Nanobody design against a hemerythrin-like protein

The target is a hemerythrin-like domain-containing protein from Hyphomicrobiales.

Target sequence: MVARAHERKLRLCDALEAIADDLPSRVDPLLCLDVASSLLPMLRASHHFEEEIVFPAFAQTEQRERIVARLRAEHLEDECLAEDLSEALLAHGHGGPIANPEAFGYMLRAFFEALRRHIAFERDHLLPALTDGAG

Starting nanobody (both chains are numbered sequentially): EVQLVESGGGQVETGGSLRLSCQASGSIEDADALAWFRQRPGKEREFVATIFVELDVATYGSSVKGRFTISRDNAKSTVYLQMNSLKPEDTAVYYCYAWEDFVPSWGQGTQVTVSS

Computed backbone of the complex, before any changes:
Amino acid sequence: MVARAHERKLRLCDALEAIADDLPSRVDPLLCLDVASSLLPMLRASHHFEEEIVFPAFAQTEQRERIVARLRAEHLEDECLAEDLSEALLAHGHGGPIANPEAFGYMLRAFFEALRRHIAFERDHLLPALTDGAG
Amino acid sequence: EVQLVESGGGQVETGGSLRLSCQASGSIEDADALAWFRQRPGKEREFVATIFVELDVATYGSSVKGRFTISRDNAKSTVYLQMNSLKPEDTAVYYCYAWEDFVPSWGQGTQVTVSS
Repeated sequence: MVARAHERKLRLCDALEAIADDLPSRVDPLLCLDVASSLLPMLRASHHFEEEIVFPAFAQTEQRERIVARLRAEHLEDECLAEDLSEALLAHGHGGPIANPEAFGYMLRAFFEALRRHIAFERDHLLPALTDGAG
Repeated sequence: EVQLVESGGGQVETGGSLRLSCQASGSIEDADALAWFRQRPGKEREFVATIFVELDVATYGSSVKGRFTISRDNAKSTVYLQMNSLKPEDTAVYYCYAWEDFVPSWGQGTQVTVSS
């Protein structure tokens, strides 16, 4: 379900925020490993579901097709940043230092804030349209 | 992950009807979405129909709207696709799909051939 996928992504956002709040020196390496193992696989699976099922069901007009095109671009951007974050989280989880805590914190916050906005847009506009479009 | 097995494919004349079944190895009541896709010759796999389970809403691709109906029987753990007014362009391998808790499951596919 789209709402359940959103809840899982929001829980990951909360975990990433907790990591960002604990920079520079209090970051739990086990939390980093846990998040690194799930972030990109979960994001890719969720994006696959949306792109294969939800977006086609939503994109019944030219305006909605343009919205879907933007959301697909956001998926690509989020996956790219998630790859970078996952590499850094994994390295710290295995004992590596956080080389630039300020830059890393910025990357974390940019990612989870963008993902939260993406989810809010889908919840407010995409989900209601699915029930409206069923008629 | 559940196993999905499609059946009911075959050859049918233009204007005819066919009913596809998809048997799941376990309960489909907890799925997030149940769907049918198809892959036409030389084309990428495309969306046909879905049930968003919790919303209890079915939606359809524009090329099949009004002709195809997706449904389910939770007691039999089965998803159906009723295909009416079939056209040669509906010729494809049809795939059953289930999504549960971030785990997609795909069937092996069943061939539907619509002859002129």

Every structure and binding verdict here is a computed prediction, not a measurement.

1. Q: Is predicted binding tighter or looser after D30L, in the binder's CDR1? A: Neither, really. Asp30 only grazes target Arg4, and leucine does the same, so charge and hydrophobicity seem to matter little here. The starting design remains the current lead.

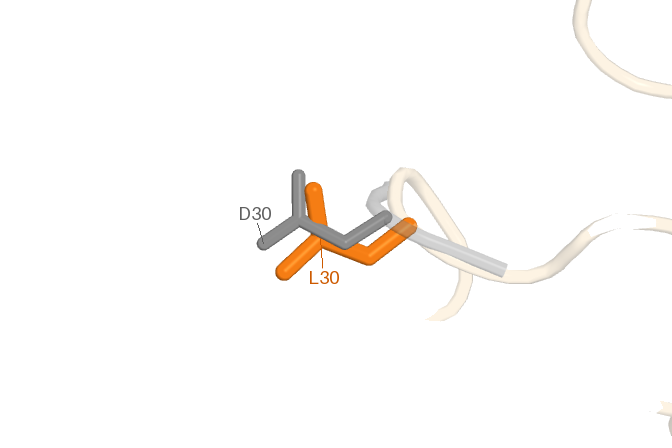
D30L, with no target residue close enough to draw; close-ups show old side chains in gray, new ones in orange and target residues in blue. Only one of the repeated predictions is pictured each time, with dashes for its possible hydrogen bonds; the discussion ignores those that don't recur across predictions.

2. Q: Would you expect F52D in CDR2, together with W99P in CDR3, to help the binder engage the target? A: No, the pair is predicted to hinder engagement and is dropped. Binder Phe52 rests against target Ile53, Val54, Ala57 and Leu130, and binder Trp99 against Ala45, Ser46 and Phe49. The variant has no reliable pose. Losing aromatic cover over these largely nonpolar patches is a plausible cause, though either change could be responsible.

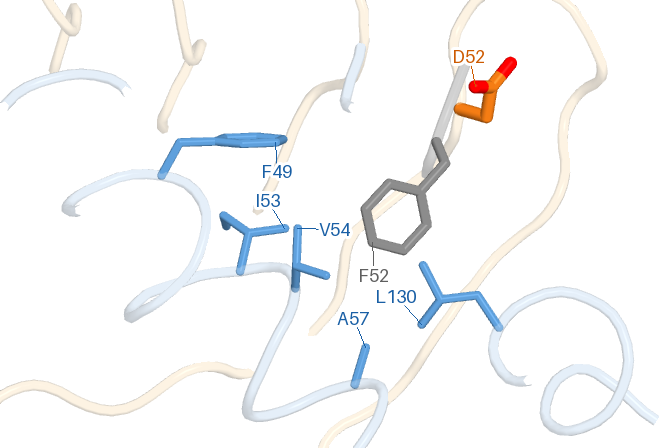
F52D laid onto the earlier pose, with target Phe49, Ile53, Val54, Ala57 and Leu130.

3. Q: Would L55R, in CDR2, count as affinity-maturing in the model? A: No, predicted affinity stays flat. Arginine lies against target Thr131 just as leucine does. Contacts appear elsewhere, including a hydrogen bond from binder Tyr97 to target Glu52, but bring no clear benefit. The current lead stands.

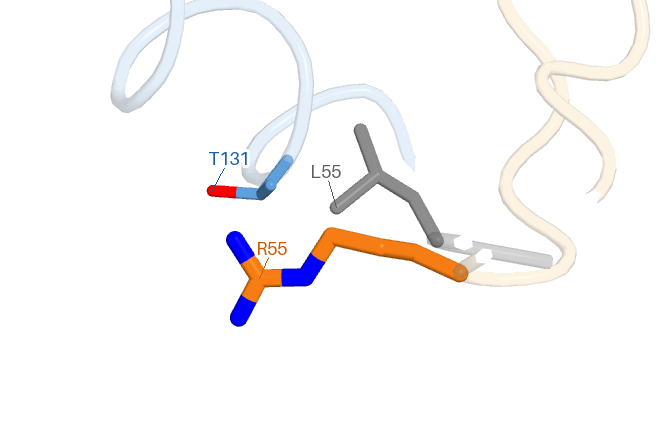
L55R beside target Thr131.

4. Q: Predicted gain, loss or no change from L55A in CDR2 plus D101S in CDR3? A: Gain, and this becomes the current lead. Alanine only brushes target Thr131, and serine gives up Asp101's salt bridge to target Arg8. Elsewhere, binder Glu54 gains a salt bridge to target Arg4 and binder Tyr97 a hydrogen bond to Glu52, while binder Phe102 leaves Ser46. Smaller side chains may let the loops settle differently, but neither change can be credited alone.

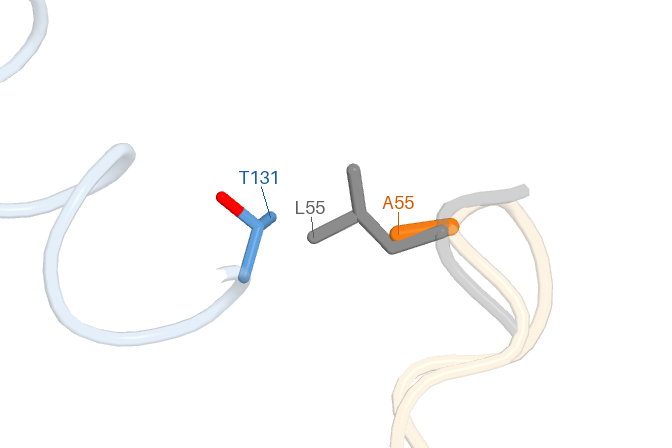
L55A beside target Thr131.

5. Q: Is the A55K variant predicted to bind more strongly? A: No, it appears comparable, so Ala55 stays. Alanine's faint touch on target Thr131 gives way to a lysine with no lasting contact. This CDR2 position seems tolerant of both size and positive charge.

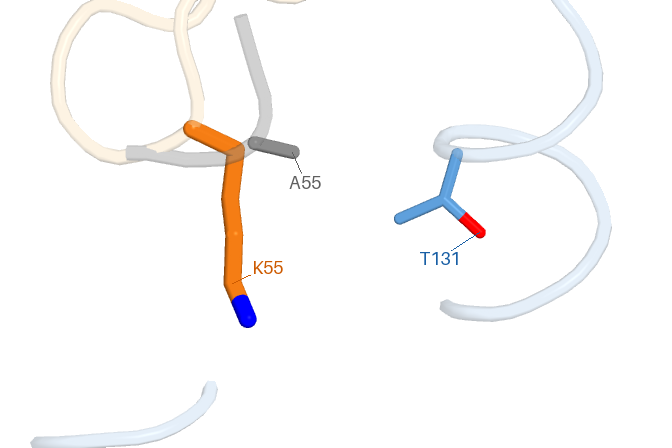
A55K near target Thr131.

6. Q: Tighter or looser predicted binding after T59K, in CDR2? A: Tighter, and Lys59 joins the current lead. Threonine touches target Ala57 and hydrogen-bonds to the backbone of Leu130. Lysine lies along Ala57, Leu130 and Gly135, hydrogen-bonds to the backbone of Ala129 and forms a salt bridge with Asp132. Its length and charge probably suit the acidic end of the target's last helix.

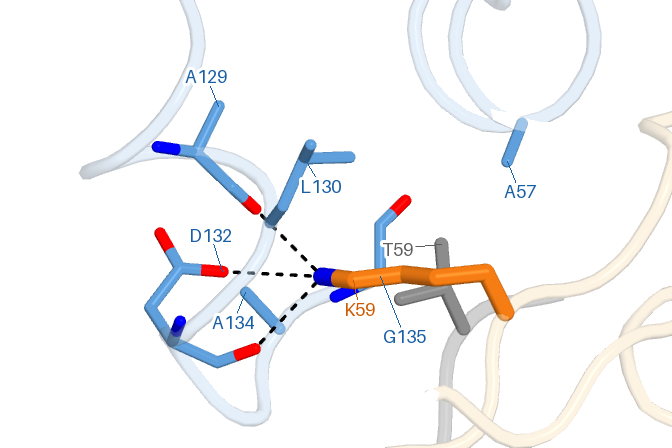
T59K with target Ala57, Ala129, Leu130, Asp132, Ala134 and Gly135.

7. Q: Should V57L in CDR2 and F102L in CDR3 together help engagement? A: No, predicted engagement seems unaffected, and neither is kept. Binder Val57 hardly reaches target Leu130, whereas leucine spans Leu130 through Gly133. Binder Phe102 covers target Met1, Arg8, Ala45 and Ser46, whereas leucine retains only Met1 and Ala45. The effects may cancel, or both may be small.

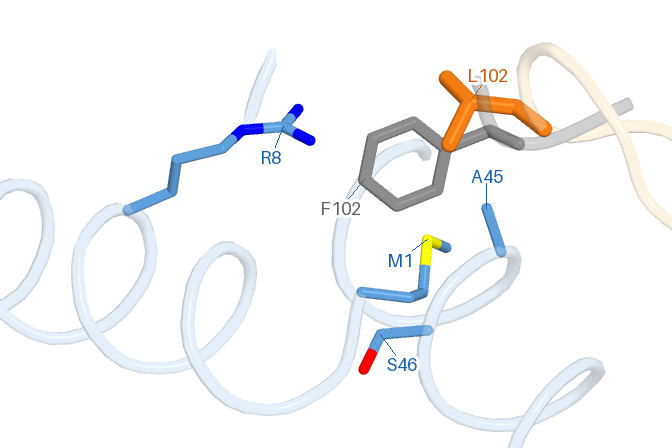
F102L with target Met1, Arg8, Ala45 and Ser46.

8. Q: Would K59T with W99Y be predicted to mature affinity? A: No, the pair sharply erodes modelled affinity and is discarded. No dependable pose remains. The changes remove binder Lys59, which pairs with target Asp132, and binder Trp99, which now sits against target His48 and Phe49. The step 4 design holds a pose with Thr59 and differs only at position 99, suggesting that tyrosine cannot replace tryptophan's broader ring.

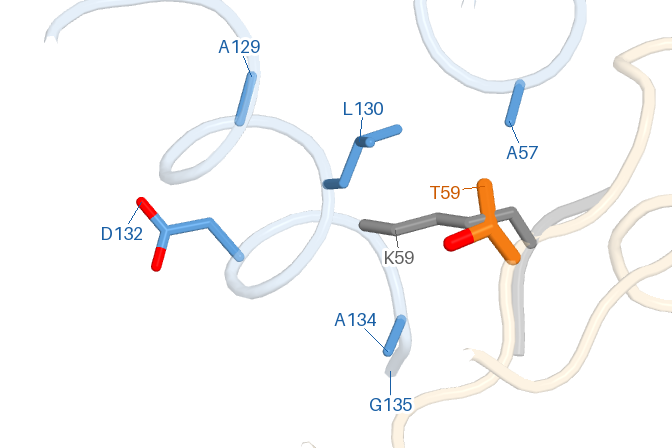
K59T with target Ala57, Ala129, Leu130, Asp132, Ala134 and Gly135.

9. Q: Gain, loss or no change in computed binding from K59S? A: Loss, so Lys59 stays. Serine hydrogen-bonds to the backbone of target Ala57 but gives up lysine's contacts with Ala129, Leu130, Asp132 and Gly135. Binder Tyr97 also loses its hold on target Glu52. In this design, the shorter reach and that more distant loss may both contribute.

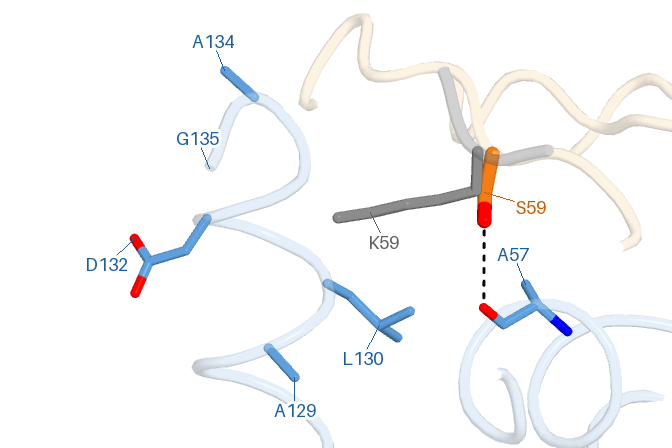
K59S with target Ala57, Ala129, Leu130, Asp132, Ala134 and Gly135.

10. Q: Is the T50Y variant, altered in CDR2, predicted to bind more strongly? A: No, it appears to bind far more weakly and is set aside. Binder Thr50 nestles against target Ile53, which binder Phe37, Phe52 and Tyr97 also contact. With tyrosine, no convincing pose emerges, probably because this crowded spot cannot take a ring.

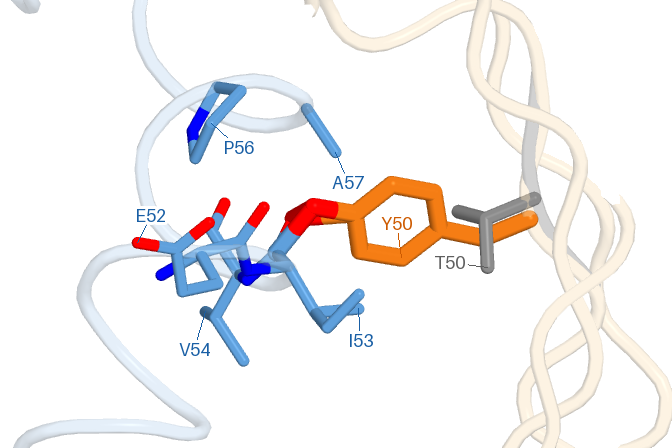
T50Y with target Glu52, Ile53, Val54, Pro56 and Ala57.

11. Q: Does the model give tighter or looser binding after A33L, in CDR1? A: Much looser, so Ala33 stays. Its methyl group meets target Phe49, while the leucine variant finds no reliable placement. A hydrophobic side chain suits a phenylalanine partner in principle, but leucine likely needs more room than is available.

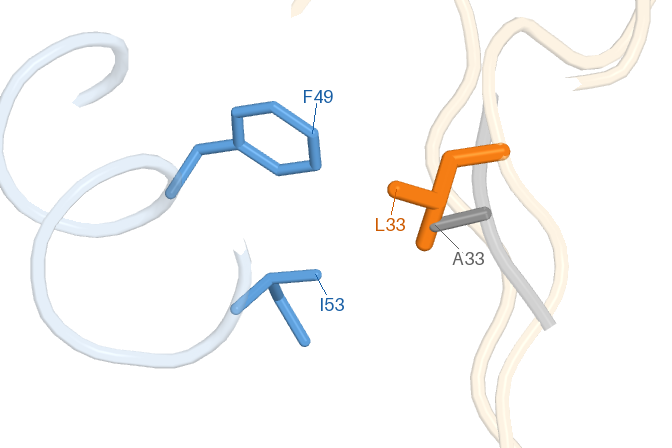
A33L with target Phe49 and Ile53.

12. Q: Would you expect F102D, in CDR3, to help engagement? A: Yes, it is predicted to help, and it enters the current lead. Phenylalanine leans on target Met1, Arg8, Ala45 and Ser46. Aspartate keeps Ala45 and forms a salt bridge with Arg8, which apparently favors an opposite charge here over a ring. Binder Lys65 also gains a hydrogen bond to the backbone of target Gly135, and binder Pro104 meets target His48.

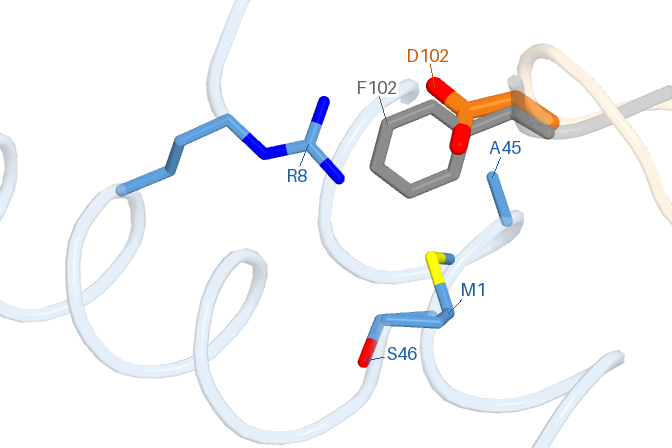
F102D with target Met1, Arg8, Ala45 and Ser46.

13. Q: Would K59G be an affinity-maturing change in the model? A: No, predicted affinity stays flat, and Lys59 is retained. Glycine only skims target Ala57, giving up the Asp132 salt bridge and lysine's other contacts. Binder Pro104 leaves target His48, while the backbone of binder Tyr60 gains a hydrogen bond to target Gln60. The contacts do not readily explain why glycine is tolerated when serine is not, although the current lead now carries Asp102.

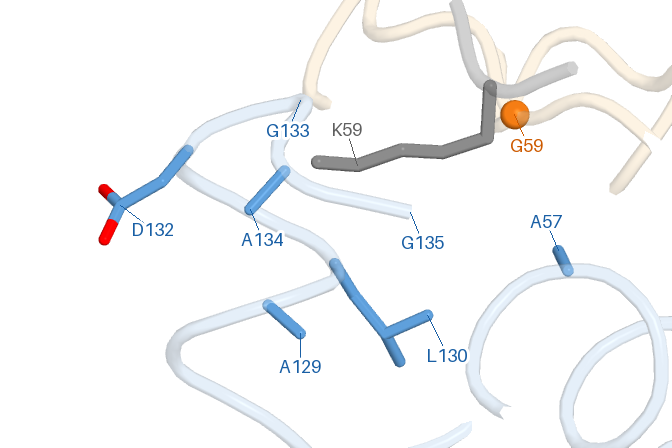
K59G with target Ala57, Ala129, Leu130 and Asp132 through Gly135.

14. Q: What is predicted from Y97K, in CDR3: gain, loss or no change? A: Loss, and Tyr97 is kept. Tyrosine hydrogen-bonds to target Glu52 while resting against both Glu52 and Ile53. Lysine makes a salt bridge with Glu52, and binder Trp99 picks up that residue too, but position 97 no longer covers Ile53. The charge pair apparently cannot repay the lost ring.

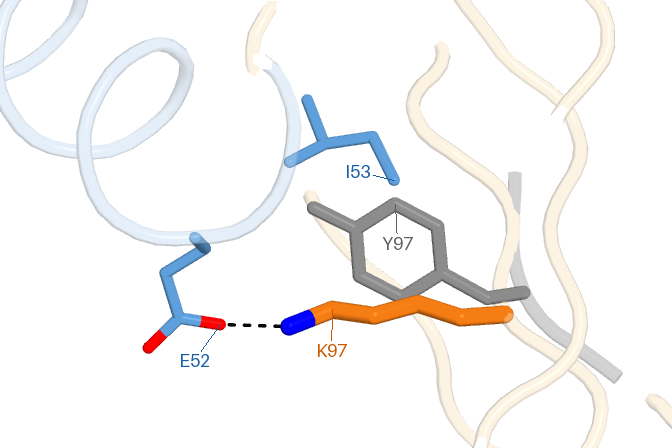
Y97K with target Glu52 and Ile53.

15. Q: Is the T50W variant predicted to bind more strongly? A: No, it appears to bind far more weakly and is dropped. Threonine's compact fit against target Ile53 gives way to a model with no trustworthy pose. As with tyrosine, excess bulk is the likely cause.

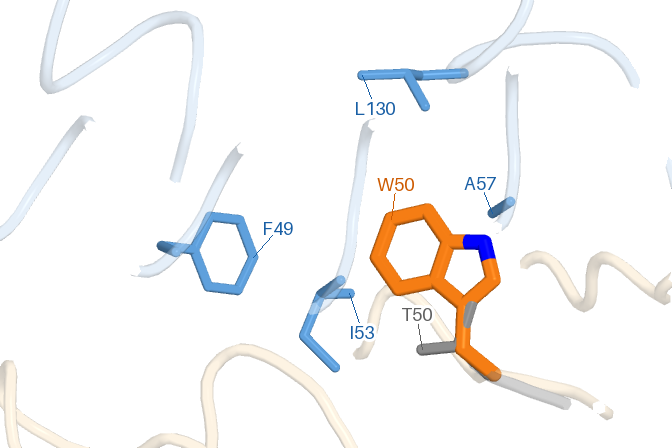
T50W with target Phe49, Ile53, Ala57 and Leu130.

The best design overall comes from step 12 and carries L55A, T59K, D101S and F102D. It is predicted to bind far better than the start, with a confidently modelled interface.

Final sequence: EVQLVESGGGQVETGGSLRLSCQASGSIEDADALAWFRQRPGKEREFVATIFVEADVAKYGSSVKGRFTISRDNAKSTVYLQMNSLKPEDTAVYYCYAWESDVPSWGQGTQVTVSS

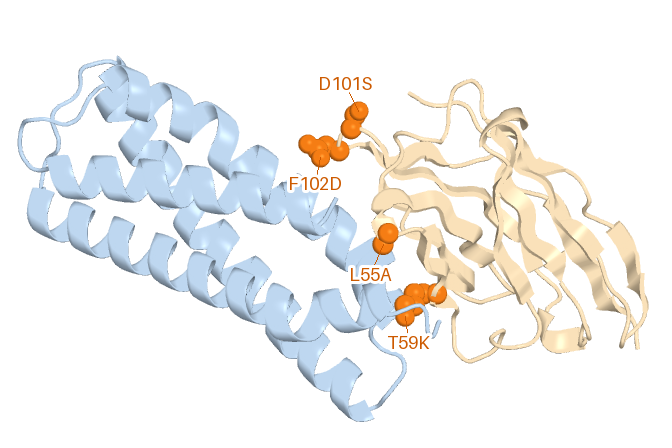
The final complex, with the target in pale blue, the binder in pale orange and side chains that differ from the start as orange spheres.

The predictions favor aromatic cover over the target's helical patch around Phe49, Ile53 and Ala57. Binder Phe52, Tyr97 and Trp99 supply it, supported by framework Phe37 and Phe47. Among these rings, binder positions 33 and 50 do best with their compact alanine and threonine.

Around that core, the predictions favor complementary charges: binder Asp32 and Glu54 facing target Arg4, and binder Asp102 facing Arg8. Binder Lys59, paired with target Asp132, outperforms threonine and serine, though glycine matches it in the final design. Binder positions 30 and 55 appear permissive. The changes to avoid are added bulk at 33 or 50, replacing Trp99, and trading Tyr97's ring for a salt bridge.